Q: How can a small helical binder suit a site where aromatic rings lie among charged and polar groups? The target is the dUMP-forming dCTP deaminase of Methanocaldococcus jannaschii.

Target sequence: MILSDKDIIDYVTSKRIIIKPFNKDFVGPCSYDVTLGDEFIIYDDEVYDLSKELNYKRIKIKNSILVCPLNYNLTEEKINYFKEKYNVDYVVEGGVLGTTNEYIELPNDISAQYQGRSSLGRVFLTSHQTAGWIDAGFKGKITLEIVAFDKPVILYKNQRIGQLIFSKLLSPADVGYSERKTSKYAYQKSVMPSLIHLDNHKKD

Starting minibinder: SEEEDERAYQELMQVVNRLRALVRRVRASDNPGDKEAFRQELAGIKEAFRQVLKRAPEGNPEIDQAILQFIDLLEQYFQAMMR

Predicted structure:
Amino acid sequence: MILSDKDIIDYVTSKRIIIKPFNKDFVGPCSYDVTLGDEFIIYDDEVYDLSKELNYKRIKIKNSILVCPLNYNLTEEKINYFKEKYNVDYVVEGGVLGTTNEYIELPNDISAQYQGRSSLGRVFLTSHQTAGWIDAGFKGKITLEIVAFDKPVILYKNQRIGQLIFSKLLSPADVGYSERKTSKYAYQKSVMPSLIHLDNHKKD
Amino acid sequence: SEEEDERAYQELMQVVNRLRALVRRVRASDNPGDKEAFRQELAGIKEAFRQVLKRAPEGNPEIDQAILQFIDLLEQYFQAMMR
Repeated sequence: MILSDKDIIDYVTSKRIIIKPFNKDFVGPCSYDVTLGDEFIIYDDEVYDLSKELNYKRIKIKNSILVCPLNYNLTEEKINYFKEKYNVDYVVEGGVLGTTNEYIELPNDISAQYQGRSSLGRVFLTSHQTAGWIDAGFKGKITLEIVAFDKPVILYKNQRIGQLIFSKLLSPADVGYSERKTSKYAYQKSVMPSLIHLDNHKKD
Repeated sequence: SEEEDERAYQELMQVVNRLRALVRRVRASDNPGDKEAFRQELAGIKEAFRQVLKRAPEGNPEIDQAILQFIDLLEQYFQAMMR
């Protein structure tokens, strides 16, 4: 069952759901708006070797980032043009990883789903968590996969980027996400790159 | 008006359904030569979406949901094209 605005407020007030920071004005009828953080990851490998830790560049914006769609063919000249004309801190091409400002903790009887905003969909921008579900017992910030599919889009730190929809499980999970020893992203407090290289790499 | 909102929603769902059908065809295609035709079709679908949005009111829950469906399908399109 999906938590209503009343349920979300009750669960946060009783500390059964942690949302930090929490802003009551972000509570919708059955959702909670989340905001875009200031840290991003761009992978910079020529080839992704998923058996190894990927190479990446971590960036931090002061105010804004311009995200170009795939195959935009950015040049240094265009990057400088965009930075100067639009006063953005960074210009990137393709997909970027970001995170929410909000850190959340879910009890073992609540799962969540992240959904992008329709207002960003109107300009062909997506942000989502690939799995579609945030497991019960999850503790951390939400990693966002951000892609522009049409024209470059300027995003600002602290803008509303998406929303969380909370669902009550029929029964509490026996072992929540952050309680599992194999959980790779438990207690995430900043954007994290893929940790797939840890799968099946227990030697001996 | 309510009638205008319903017309915009129906037009938007027609565009959503066009993209859904394209995704199915991309997934079923084994022919790399089809990709340029798919890209051209997507460009037309995106333009149709843009035109409907000119008449689509903000804050309408059904229209908002249709926009999110379209964006989900757009991502599925690009995933399928990368196979």

A: It has to cover nonpolar surface while leaving polar groups with partners or access to water. All structures here are computed, and each swap's effect is inferred from those models rather than measured.

Q: What does the first step, R50K/L68Y/E75L, do?

A: It underperforms in silico, so the starting design remains the parent sequence. On helix 2, K50 keeps the salt bridge to target D150 but sits near the like charge of target K151. On helix 3, Y68 adds hydrogen bonds to target Q115, Q163 and the G116 backbone, while L75 loses glutamate's hydrogen bond to target H128. This step alone cannot assign blame.

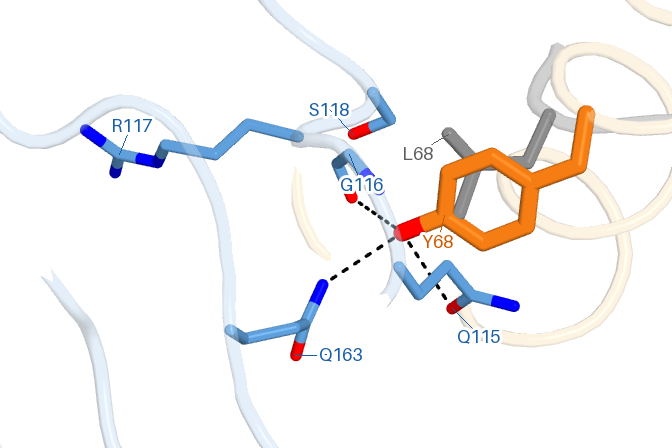
L68Y beside target Q115, G116 and Q163, with the old side chain gray, the new one orange and target residues blue. Throughout, dashed lines are the polar contacts of just the one model drawn; the text follows the consensus of the predictions, so the two can differ.

Q: And L53S/D64Y/I67D?

A: The combination is predicted to destabilize the complex greatly. In the parent sequence, L53 rests against target R122, D64 hydrogen-bonds to target S118, and I67 covers target S118, G121 and R122. The variant cannot be placed reliably, so its contacts are unknown. Putting a charge in place of a packed isoleucine may contribute.

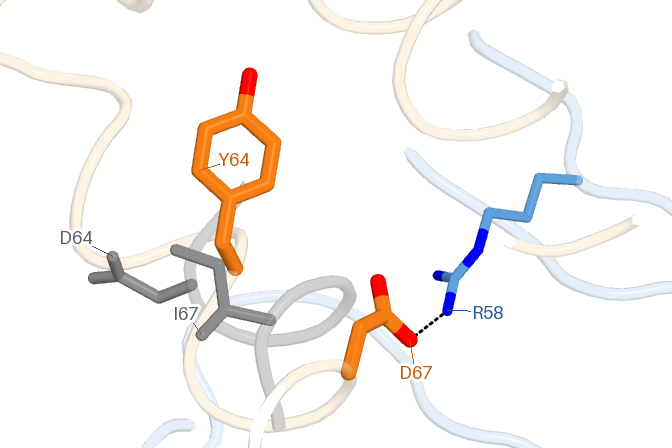
I67D and D64Y with target R58, the old binder laid onto the new pose.

Q: What about L53V/E58Y/I71V?

A: It outperforms the parent sequence in silico by a wide margin and replaces it. V53 still touches target R122 and adds a backbone hydrogen bond to it. Loop residue Y58 lies against that arginine, as glutamate does, and binder F49 now reaches it too. V71 keeps target G121 and T126 but leaves F124. Smaller side chains may let the helices settle better, though no swap is isolated here.

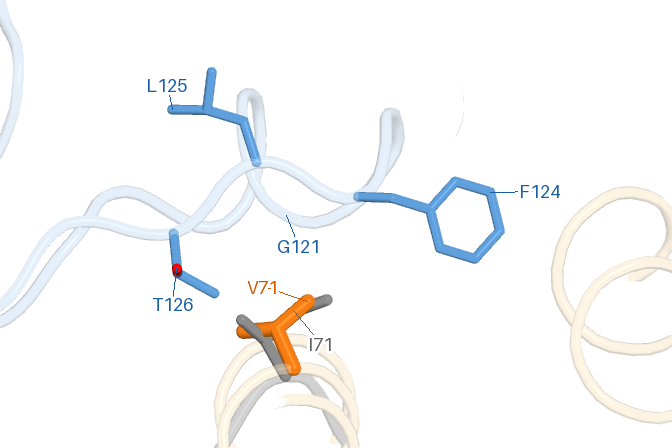
I71V among target G121, F124, L125 and T126.

Q: How does L68R fare on that background?

A: It is predicted to impair binding and is dropped. Leucine touches target S118, whereas arginine meets target Q115 and hydrogen-bonds to the G116 backbone. That bond may not repay the cost of drawing a flexible, charged side chain out of water.

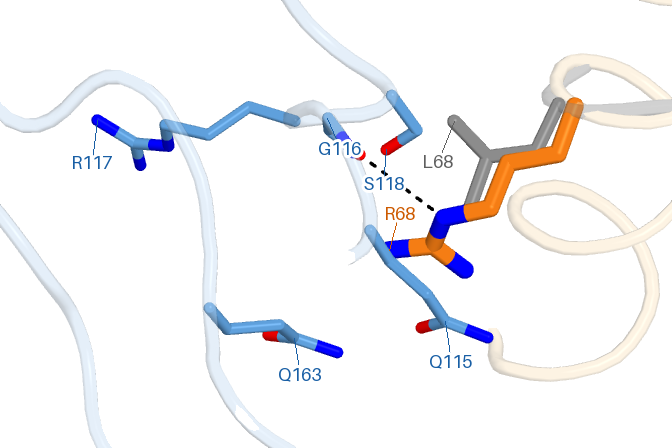
L68R near target Q115, G116, R117, S118 and Q163.

Q: What happens with D64L?

A: This swap is predicted to be very harmful. Leucine cannot make aspartate's hydrogen bond to target S118, and no dependable binding arrangement emerges. Both variants lacking D64 behave this way, suggesting that this polar contact helps position helix 3.

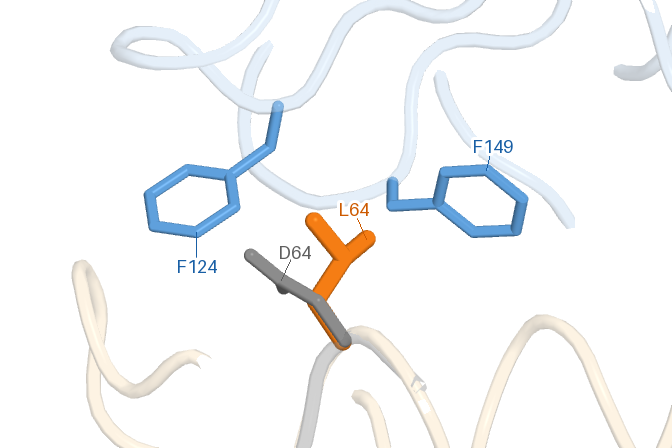
D64L with target F124 and F149, the old binder laid onto the new pose.

Q: And F78I, farther along helix 3?

A: It underperforms in silico, so F78 stays. Either side chain touches target F149. Elsewhere, binder Y58 gains target S119, but binder F49 and V53 stop packing against target R122, and binder E75 loses its hydrogen bond to target H128. Isoleucine, which branches close to the backbone, may shift how the binder sits.

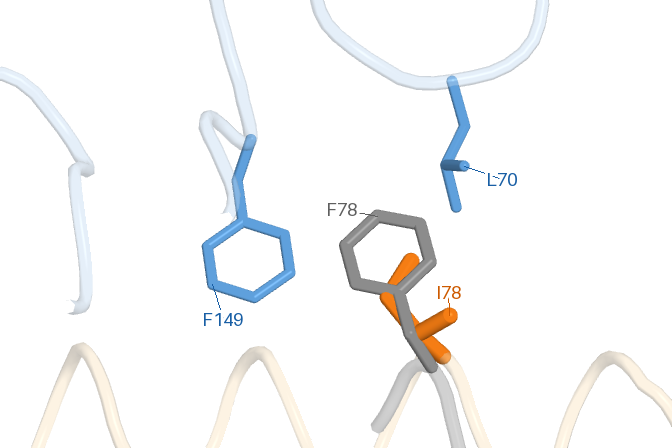
F78I beside target L70 and F149.

Q: What does E75L do alone?

A: It is predicted to improve binding and enters the parent sequence. Glutamate hydrogen-bonds to target H128 and touches F149, but lies near the negative target E145. Leucine nestles against both rings, and removing the repulsion plausibly outweighs the lost bond. A swap from a losing combination can thus help alone, although the background also differs from the first step.

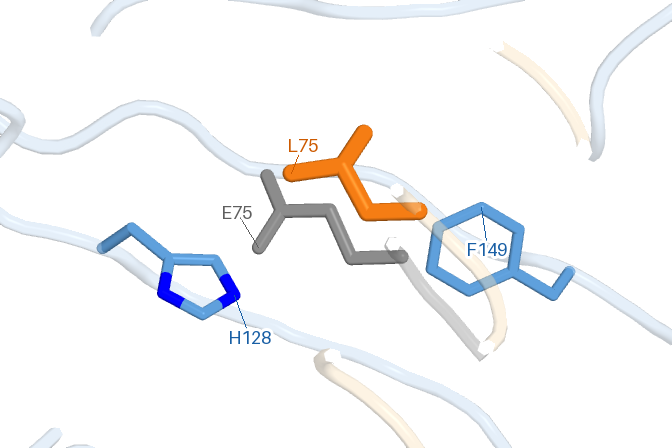
E75L with target H128 and F149.

Q: And R50K alone?

A: A large destabilization of the complex is predicted, so R50 stays. Lysine retains both the packing against target F124 and the salt bridge to target D150, while binder F78 loses touch with target L70. These contacts do not explain so large an effect.

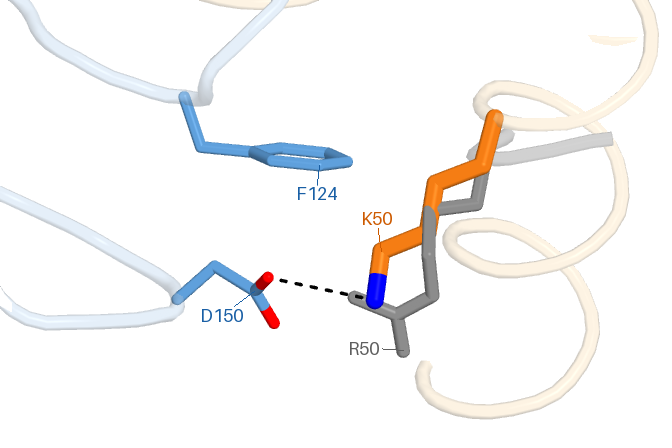
R50K beside target F124 and D150.

Q: What about G44A in helix 2?

A: It is predicted to be harmless, with no real gain, and is not carried forward. Alanine generally favors a helix more than glycine does, but neither makes lasting contact with the target here.

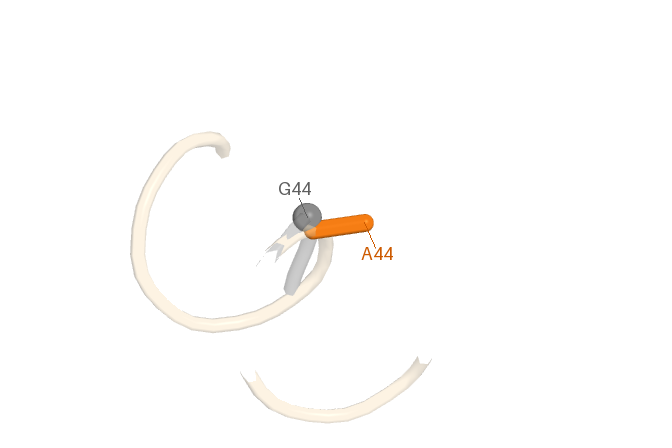
G44A, with no target residue close enough to draw.

Q: What if Y58E restores the original loop residue?

A: Predicted binding is about unchanged, and the parent sequence keeps Y58. Tyrosine leans on target R122, whereas glutamate only grazes it, and binder Q65 loses a hydrogen bond to target Q115. This suggests that the earlier triple swap owes more to one or both valines.

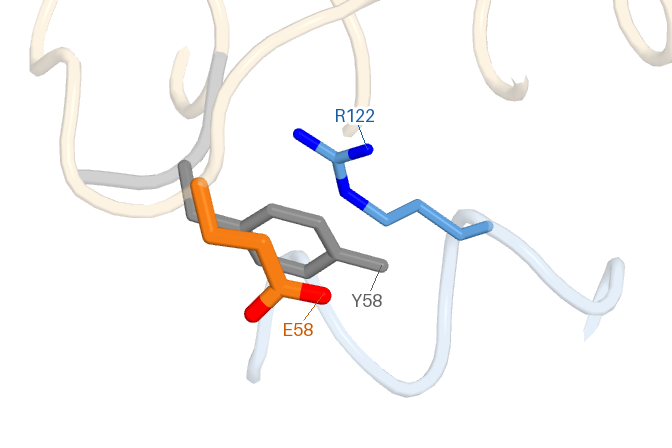
Y58E next to target R122.

Q: How does L75Q compare?

A: It is predicted to be harmful, so leucine stays. Glutamine keeps target F149 and hydrogen-bonds to target Q129 and the H128 backbone, but gives up leucine's packing against H128. Binder F78 also loses target L70. Since neutral glutamine falls short too, leucine's advantage probably involves nonpolar packing as well as charge removal.

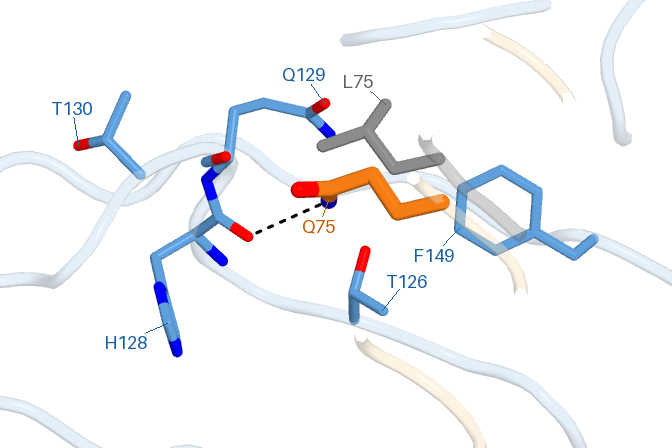
L75Q among target T126, H128, Q129, T130 and F149.

Q: And F49L, on helix 2?

A: It is predicted to impair binding severely. Phenylalanine spans target R122 and F124, while leucine reaches only F124. Binder L75 gains target Q129, but binder F78 loses target L70 and binder R50 approaches the positive target K151. The broad ring may be needed to bridge this patch.

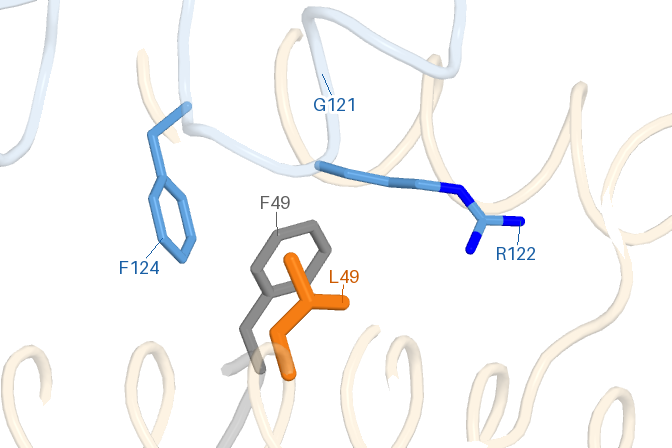
F49L beside target G121, R122 and F124.

Q: What does F78L do?

A: It slightly outperforms the parent sequence in silico and is kept. Leucine holds on to target F149 and exchanges target L70 for L198, while binder L74 leaves target F124. Given the isoleucine result, shape or helix preference seems to matter beyond hydrophobicity.

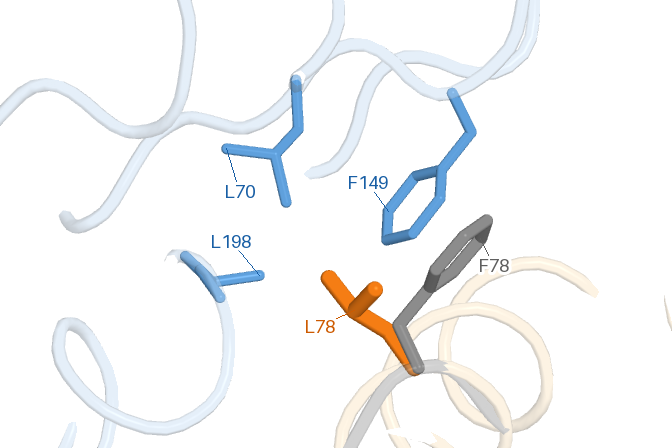
F78L with target L70, F149 and L198, the old binder laid onto the new pose.

Q: And Y58E with L78 in place?

A: Again it is predicted to be harmless but no help, and Y58 remains. Contact with target R122 fades, while binder L78 gains target I196 and binder Q79 and M82 meet target M192. These changes may offset one another or simply matter little.

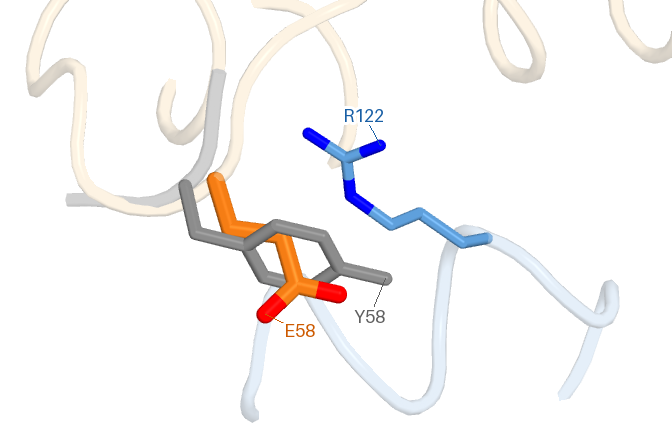
Y58E in the L78 background, beside target R122.

Q: Which design comes out best overall?

A: The one carrying L53V/E58Y/I71V/E75L/F78L. It far outperforms the start in silico and its interface is modelled with confidence, though real binding is unknown.

Final sequence: SEEEDERAYQELMQVVNRLRALVRRVRASDNPGDKEAFRQELAGIKEAFRQVVKRAPYGNPEIDQAILQFVDLLLQYLQAMMR

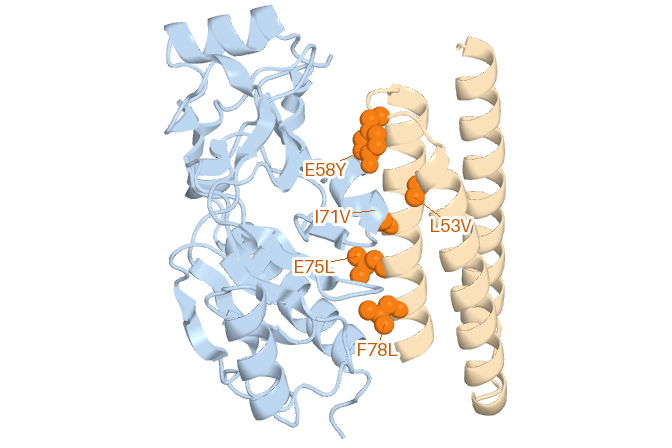
The whole final complex, with the target pale blue, the binder pale orange and side chains that differ from the start as orange spheres.

Q: What does this target want from a binder?

A: On helix 2, the predictions favor aromatic F49 across target R122 and F124, and arginine at 50, which joins binder K46 in pairing with target D150. The backbones of binder V53, A56 and P57 hydrogen-bond to target R122, while position 58 accepts tyrosine or glutamate.

On helix 3, they favor D64 bonded to target S118, followed by a nonpolar face: I67 and V71 over target G121, L68 beside target S118, L75 against target H128, and L78 against target F149 and L198. Support for the valines at 53 and 71 comes only from a combined step.

The predictions argue against replacing D64 with a hydrophobic residue, shrinking F49 to leucine, or placing lysine at 50, arginine at 68, glutamate or glutamine at 75, or isoleucine at 78. At 68 and 75, they favor leucine's packing over the extra hydrogen bonds of the alternatives tried.